The target is a DUF1905 domain-containing protein from Alphaproteobacteria, and the binder is a 126-residue nanobody (VHH).

Target sequence: MTGTYRFASTIWRYPGEAAWRFVTLPEPISREIQLFHPRRAGFGSVKVTAAIGGSEWRTSLFPDKKTGRYLLPIKADVRKKEHLEDGAELEVSLVVPCD

Starting nanobody: QVQLQESGGGLVQAGGSLRLSCAASGNISNIIAEGWYRQAPGKERELVASILLPGLTNYADSVKGRFTISRDNAKNTVYLQMNSLKPEDTAVYYCAAEGYREDSSGDPVFTNPTYWGQGTQVTVSS

Folding the sequences together gives this model.
């Protein structure tokens, strides 16, 4: 069953040597993904297609089991094209494929 | 390319503790996730604990509250502190890391465990 999700969230910077950025999915959306999309890749990740503004790309959600929420990495060229700075609020669309 | 070197395995009595270490070397800037799998005789390899970024940890239900994964970024080393060990924790423990590469368009490419250590035996006697 293919899932389509839309939500607002805030971009944050991963502390450390890598300059990765993430958004955290809302808990209700994370719970639906856990329940209806049981297929997992390495380390419990979930493959998705993400869209922000005019950008669309394939990536993975990574679980944070302490909070019950997933993290979505936001790659550097999307941040540049969409002018996303740390702390920016943005709307995210996700497609979680059935198979 | 990344190399993973495990250490810290051994024989321990039930209720005891061990600390496993996994030192990473090579092109480590391309790693997004690290963790520990284990494989007991006659069983499938299972994920025990993972760390995606400092402070973002996940555990198998069977080890929650007993095992703790952590990372020392300065040493590029991941640790698994195993407390209150049980005979059913007996297994070969493998360190694993998943690479995060960007293709020519900047898209992340994830592969199933990109790098594996050679394994370290943990034996818990009753």
């Amino acid at each position: 069953m293919t899932g389509t999700y839309r939500f607002a969230s805030t971009i944050w910077r991963y502390p450390g040597e890598a300059a990765w950025r993430f958004v955290t999915l809302p808990e209700p959306i994370s719970r639906e993904i856990q329940l209806f999309h049981p297929r997992r890749a390495g380390f419990g990740s979930v493959k998705v297609t993400a869209a922000i503004g005019g950008s669309e790309w394939r990536t993975s959600l990574f679980p944070d089991k302490k909070t019950g929420r997933y993290l979505l990495p936001i790659k550097a060229d999307v941040r540049k094209k969409e002018h996303l700075e740390d702390g920016a609020e943005l709307e995210v669309s996700l497609v979680v494929p059935c198979d | 390319q990344v190399q993973l070197q495990e250490s810290g395995g051994g024989l321990v009595q039930a209720g005891g503790s061990l600390r496993l270490s996994c030192a990473a070397s090579g092109n480590i800037s391309n790693i997004i996730a690290e963790g520990w799998y284990r494989q007991a005789p006659g069983k499938e390899r299972e994920l025990v604990a993972s760390i995606l970024l400092p402070g973002l940890t996940n555990y198998a239900d069977s080890v929650k509250g007993r095992f703790t994964i952590s990372r020392d970024n300065a040493k590029n080393t991941v640790y698994l502190q195993m407390n209150s060990l049980k005979p059913e924790d007996t297994a070969v423990y493998y360190c694993a890391a998943e690479g995060y590469r960007e293709d020519s368009s900047g898209d992340p490419v994830f592969t199933n465990p990109t790098y594996w250590g050679q394994g370290t035996q943990v034996t818990v006697s009753s």

The site spans strands and loops of the target. The strands contribute Phe22, Arg58, Phe62, Leu71 and Pro73, among others, while the loops add Tyr14, Trp20, Phe43, Lys65 and Lys75. Residues are numbered sequentially along each chain, with no antibody numbering scheme. All structures and outcomes here are computed predictions of the interface, not measurements. Each mutant is built on the working design, the best so far, which at first is the starting nanobody.

## Mutant 1: S50T and N58V

Both edits put β-branched side chains into CDR2. The starting nanobody cannot be placed reliably on the target, so the partners of its Ser50 and Asn58 are unknown. The binder with S50T and N58V is a weaker predicted hit than the working design. Its placement is also uncertain, leaving no contacts to explain the result.

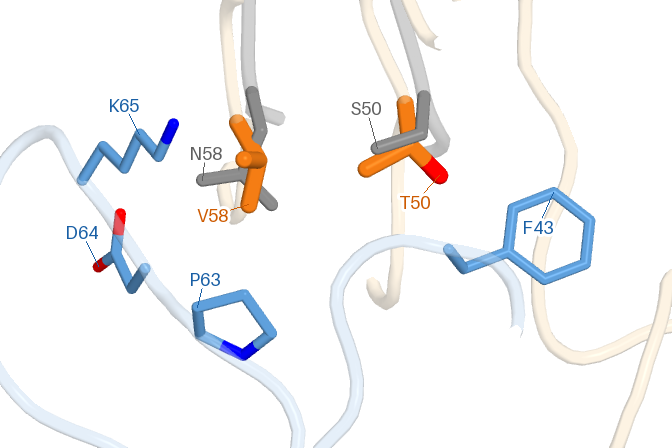
N58V and S50T near target Phe43, Pro63, Asp64 and Lys65, with old side chains gray, new ones orange and target residues blue. Throughout, dashed lines are the polar contacts of just the one model drawn; the text counts only contacts that most of the models share.

## Mutant 2: P54L and N58Q

P54L replaces a rigid CDR2 proline, and N58Q lengthens an amide side chain, again with no known contacts beforehand. With these edits, the binder is predicted to bind the target less readily. No dependable binding geometry emerges, and neither edit can be singled out.

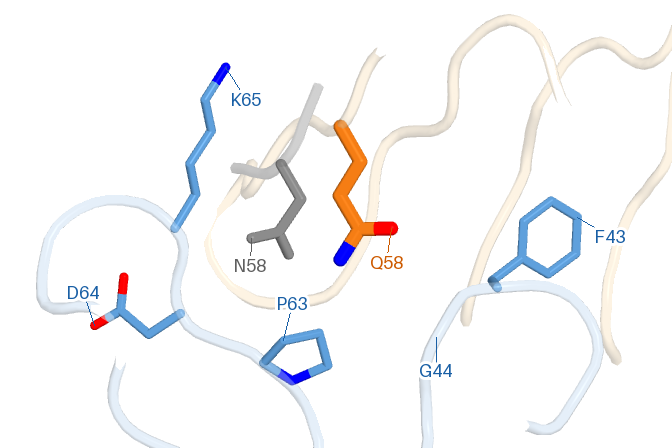
N58Q with target Phe43, Gly44, Pro63, Asp64 and Lys65.

## Mutant 3: L56V and P108H

L56V shortens a CDR2 leucine and P108H replaces a CDR3 proline, neither of which has established partners. Under these edits, predicted binding to the target is better, and both enter the working design.

The complex now has a credible arrangement. Binder Val56 rests against target Asp64 and Leu71, while His108 meets target Trp20 and Lys75 and forms a backbone-to-backbone hydrogen bond with Arg58. Removing proline frees the backbone and restores its NH, which may help this pairing, though either edit could be responsible for the gain.

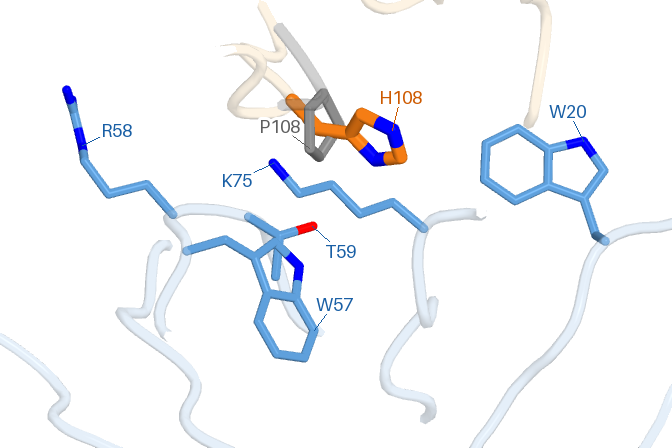
P108H with target Trp20, Trp57, Arg58, Thr59 and Lys75.

## Mutant 4: A33I and E102R

Ala33 in CDR1 touches target Phe43, while Glu102 in CDR3 has no lasting partner. A33I with E102R, compared with the working design, is predicted to enhance affinity, and both are carried forward.

Ile33 reaches target Phe62 as well as Phe43. Binder Ile31 gains a backbone hydrogen bond to target Trp20, Tyr100 meets target Lys75, and Tyr37 shifts its hydrogen bond from the backbone of target Gly42 to that of Phe43. Filling space beside two aromatic rings is a plausible cause. Arg102 makes no steady contact, but an effect of the charge reversal cannot be excluded.

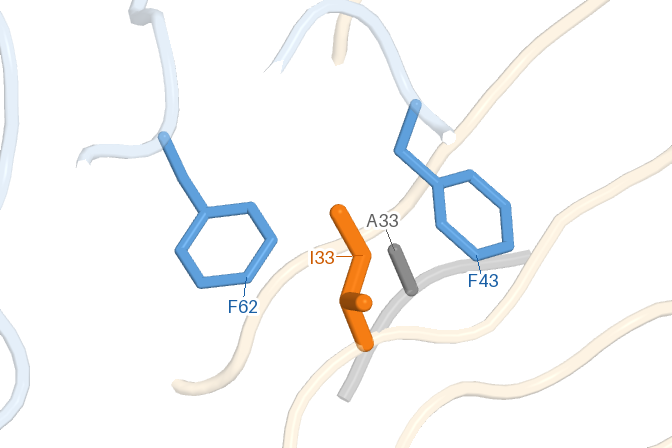
A33I with target Phe43 and Phe62.

## Mutant 5: P54I

Pro54 in CDR2 lies against target Tyr14. The P54I mutant looks, in prediction, like a worse binder than the working design. Ile54 touches target Trp12, Tyr14 and Phe22, and binder Leu53 gains a backbone hydrogen bond to Tyr14. However, binder Leu52 leaves target Phe22 and Leu71, and Ile31 loses its bond to target Trp20. The proline may hold the loop in a shape that seats Leu52.

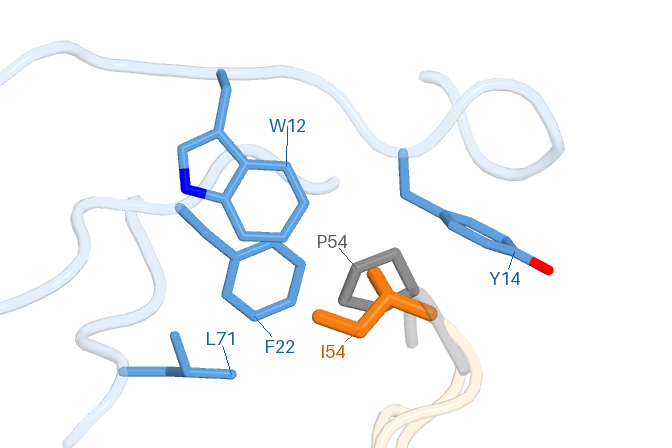
P54I with target Trp12, Tyr14, Phe22 and Leu71.

## Mutant 6: L52Y

Binder Leu52 sits in a hydrophobic cluster of target Phe22, Phe62 and Leu71. The binder with L52Y is a far weaker predicted hit than the working design. It no longer settles into a reliable position, so its contacts cannot be read. A rigid ring with a polar hydroxyl probably suits this cluster poorly.

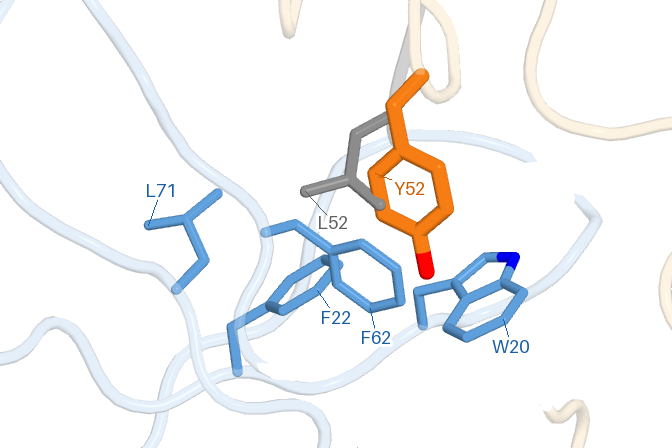
L52Y with target Trp20, Phe22, Phe62 and Leu71.

## Mutant 7: L53V

Leu53 in CDR2 contacts target Tyr14 and Phe22. Carrying L53V, the binder is expected to bind more readily, and the edit joins the working design. Val53 only grazes Phe22, and binder Asn112 loses its hydrogen bond to the backbone of target Gly42. These losses do not explain the gain, although a smaller side chain might ease crowding.

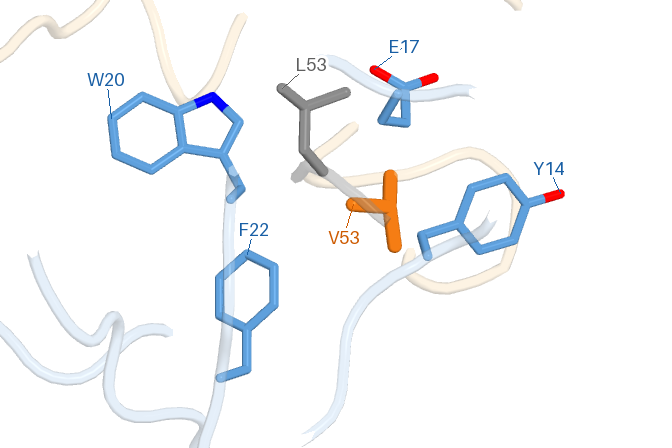
L53V with target Tyr14, Glu17, Trp20 and Phe22.

## Mutant 8: L52F

This edit puts a nonpolar ring where binder Leu52 meets target Phe22, Phe62 and Leu71. Under L52F, modelled binding is much worse. Phe52 keeps all three partners and Val53 picks up target Trp20, but binder Ile32 parts from Phe22 and Tyr59 loses its backbone hydrogen bond to target Lys65. Taken with L52Y, this suggests that ring size and shape are a problem even without a hydroxyl.

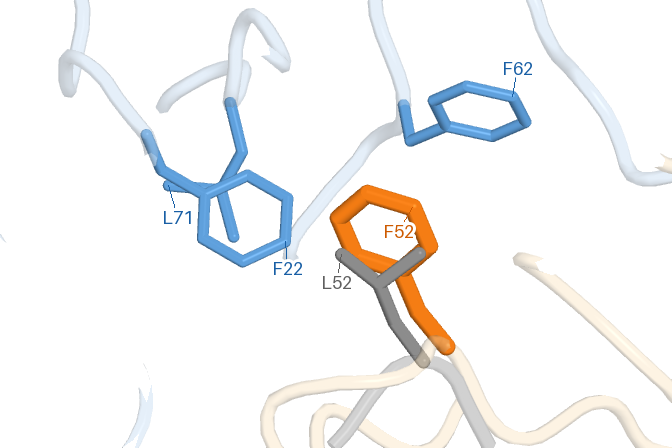
L52F with target Phe22, Phe62 and Leu71.

## Mutant 9: N58Q

Binder Asn58 hydrogen-bonds to the backbone of target Pro63 and Lys65 and also leans on Lys65. N58Q is predicted to reduce affinity relative to the working design. Gln58 still touches Lys65 but bonds to the backbone of target Phe43 instead, and binder Tyr59 loses its bond to Lys65. The extra methylene seems to carry the amide past the partners that asparagine reaches.

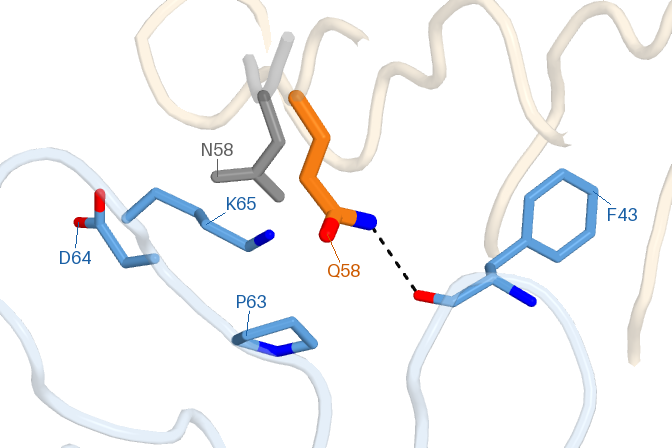
N58Q with target Phe43, Pro63, Asp64 and Lys65.

## Mutant 10: L52F and D107N

Binder Leu52 nestles among target Phe22, Phe62 and Leu71, while Asp107 in CDR3 brushes target Trp57, Arg58 and Lys75. The mutant with L52F and D107N looks like a far worse binder in the computed comparison. Both positions keep their partners, and binder Val53 adds target Trp20. The contacts do not account for the drop, but L52F alone is enough to cause a large one.

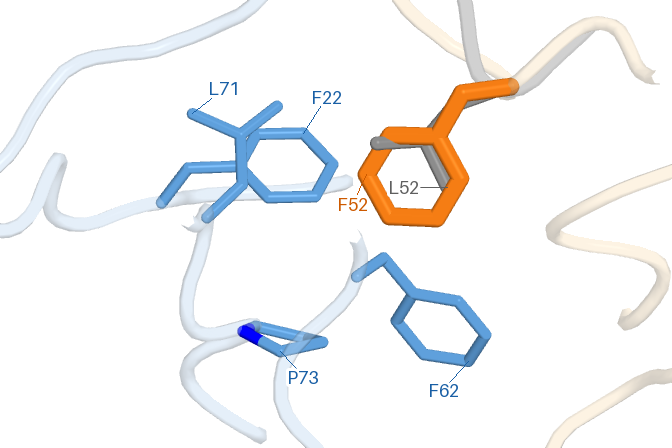
L52F with target Phe22, Phe62, Leu71 and Pro73.

## Mutant 11: P54I and S105R

Binder Pro54 touches target Tyr14, and Ser105 in CDR3 has no consistent contact. With P54I and S105R, the binder is a weaker predicted hit than the working design. Ile54 adds target Trp12 and Phe22 and Val53 adds target Trp20, but binder Leu52 again loses Phe22 and Leu71. Arg105 lies against target Arg58, where like charges may add a penalty.

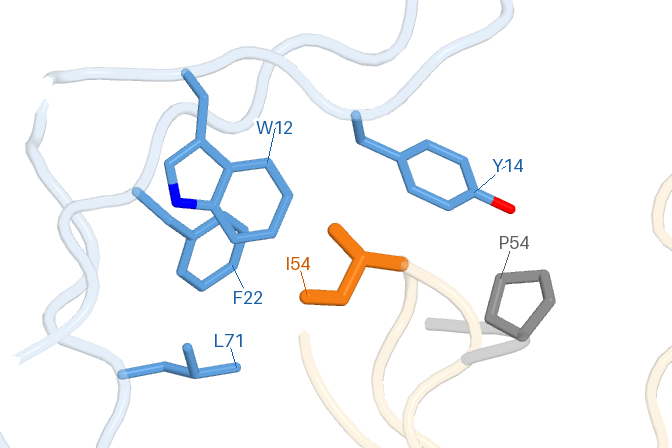
P54I with target Trp12, Tyr14, Phe22 and Leu71, the old binder overlaid on the new pose.

## Mutant 12: P54V

Valine, one carbon smaller than isoleucine, replaces the binder proline beside target Tyr14. With P54V, the binder is predicted to engage the target less readily. Val54 contacts target Trp12, Tyr14 and Phe22, Val53 meets target Trp20, and Asn112 regains its bond to target Gly42. Yet binder Leu52 loses target Leu71, which suggests that seating Leu52 matters more than the added contacts.

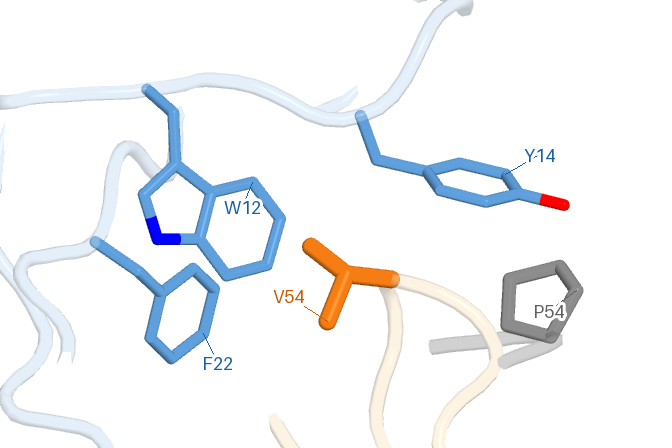
P54V with target Trp12, Tyr14 and Phe22, the old binder overlaid on the new pose.

## Mutant 13: P54I and E98T

Binder Pro54 rests on target Tyr14, and Glu98 in CDR3 lies along target Phe43 and Phe62. Under P54I and E98T, predicted binding is far worse. The CDR2 contacts change as in mutant 11, with Leu52 losing target Phe22 and Leu71. Thr98 keeps Phe43 but no longer reaches Phe62. The drop exceeds those of the earlier P54I mutants, so shortening residue 98 probably has its own cost.

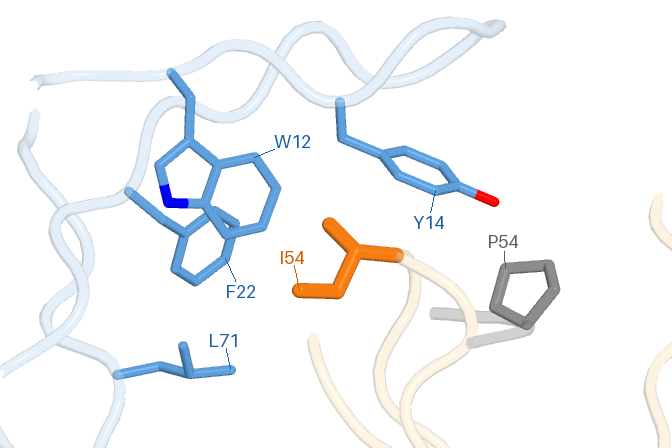
P54I with target Trp12, Tyr14, Phe22 and Leu71, the old binder superposed on the new pose.

## Mutant 14: P54I and D107N

Binder Pro54 contacts target Tyr14, while Asp107 skims target Trp57, Arg58 and Lys75. P54I with D107N is predicted to reduce affinity compared with the working design. Ile54 touches Tyr14 and target Phe22, and Asn107 has no stable partner. Binder Leu52 once more loses target Phe22 and Leu71, making the proline edit the likelier cause.

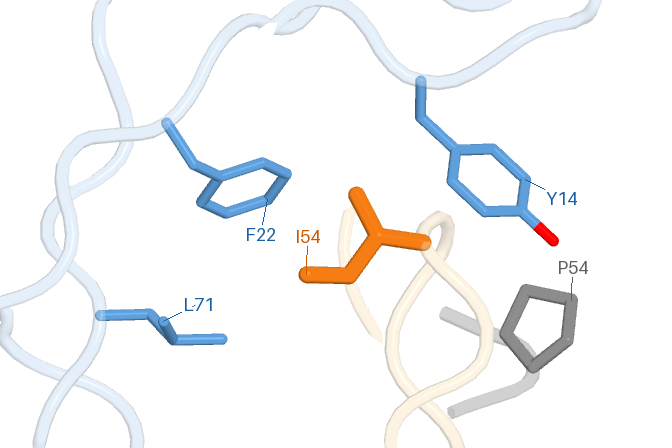
P54I with target Tyr14, Phe22 and Leu71, the old binder overlaid on the new pose.

## Mutant 15: I32F

Ile32 in CDR1 fits among target Trp20, Phe22, Phe62 and Pro73. As modelled, the I32F mutant looks like a worse binder than the working design. Phe32 retains these neighbors, but binder Leu52 loses target Leu71. Positions 32 and 52 share a hydrophobic patch, so extra bulk at one may displace the other.

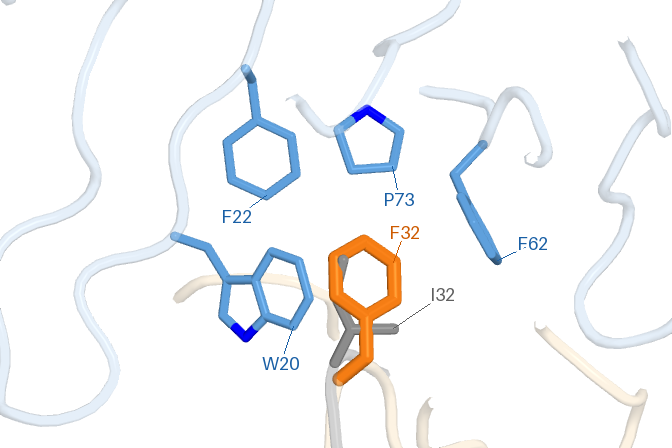
I32F with target Trp20, Phe22, Phe62 and Pro73.

## Mutant 16: L52F and S105R

Binder Leu52 touches target Phe22, Phe62 and Leu71, whereas Ser105 has no regular partner. The binder with L52F and S105R is a much weaker predicted hit than the working design. Phe52 keeps the same neighbors, Arg105 finds no lasting contact, and binder Ile32 loses Phe22, as in mutant 8. Crowding by the ring is again the likely reason.

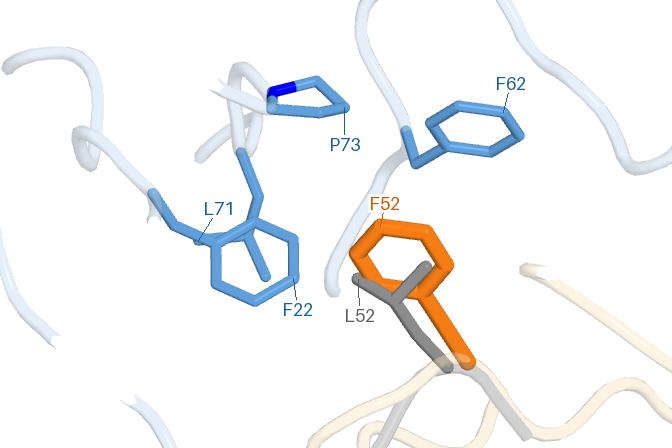
L52F with target Phe22, Phe62, Leu71 and Pro73.

## Mutant 17: E98T and S105R

In CDR3, Glu98 spans target Phe43 and Phe62, and Ser105 makes no steady contact. With E98T and S105R, the binder is expected to bind far less readily. Its position becomes too uncertain to assign contacts. Both mutants containing E98T fall steeply, which points toward that edit, although it is never tested alone.

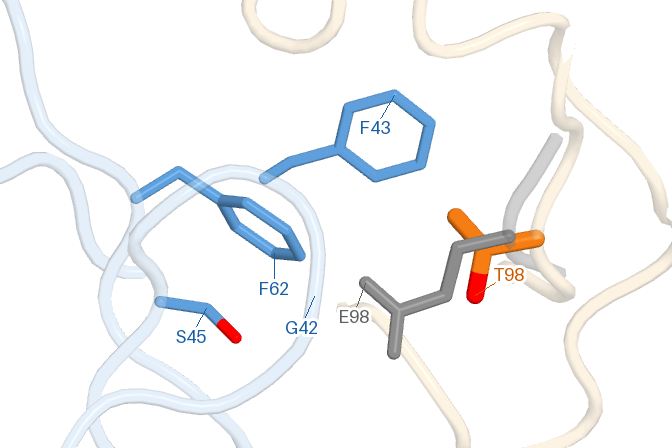
E98T with target Gly42, Phe43, Ser45 and Phe62, the mutant overlaid on the earlier design's pose.

## Mutant 18: N58S and S105A

Binder Asn58 bonds to the backbone of target Pro63 and Lys65, while Ser105 lacks a persistent partner. Under N58S and S105A, computed binding is worse. Ser58 loses both bonds and only brushes Lys65, binder Tyr59 loses its bond to Lys65, and Ala105 gains no steady contact. Serine is probably too short here, much as glutamine seems too long.

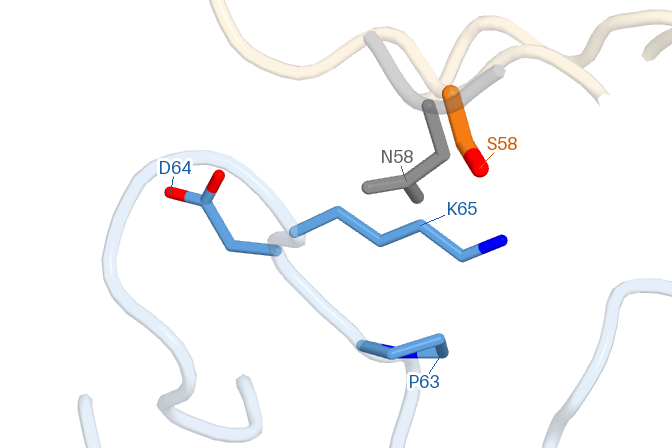
N58S with target Pro63, Asp64 and Lys65.

## The resulting design and its interface

The best design is mutant 7, which carries A33I, L53V, L56V, E102R and P108H. It is predicted to bind far better than the starting nanobody, and its interface is modelled with confidence.

Final sequence: QVQLQESGGGLVQAGGSLRLSCAASGNISNIIIEGWYRQAPGKERELVASILVPGVTNYADSVKGRFTISRDNAKNTVYLQMNSLKPEDTAVYYCAAEGYRRDSSGDHVFTNPTYWGQGTQVTVSS

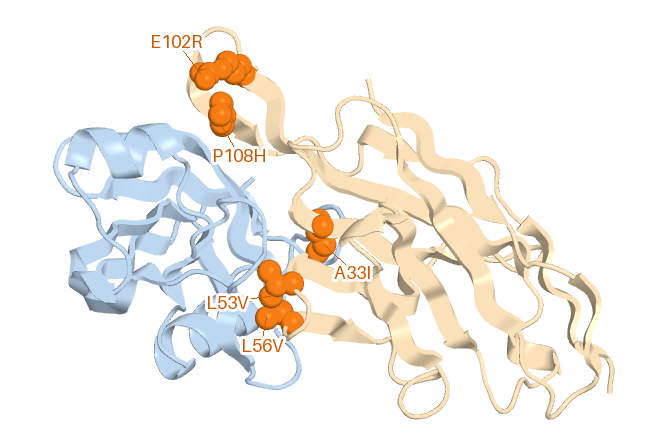
The whole final complex, with the target pale blue, the binder pale orange and side chains that differ from the start as orange spheres.

The predictions favor aliphatic side chains against this target's aromatic surface. Binder Ile32 and Leu52 share target Phe22 and Phe62, Ile33 bridges target Phe43 and Phe62, and Val56 covers target Asp64 and Leu71. Binder Tyr37, Leu47, Ser50, Glu98 and Pro113 also surround Phe43, and position 98 appears to need enough length to reach Phe62. In CDR3, His108 meets target Lys75, Val109 meets Arg58, and Phe110 meets Ser60 and Phe62. The edits at 56 and 108, like those at 33 and 102, are supported only as pairs.

In CDR2, the predictions prefer valine to leucine at 53, proline at 54, and asparagine at 58, whose bonds to the target backbone accompany that of binder Tyr59. They disfavor aromatic rings at 32 and especially 52, branched replacements for Pro54, a longer or shorter side chain at 58, and probably threonine at 98. Above all, they favor preserving the fit of binder Leu52 against target Phe22, Phe62 and Leu71 over adding contacts around it.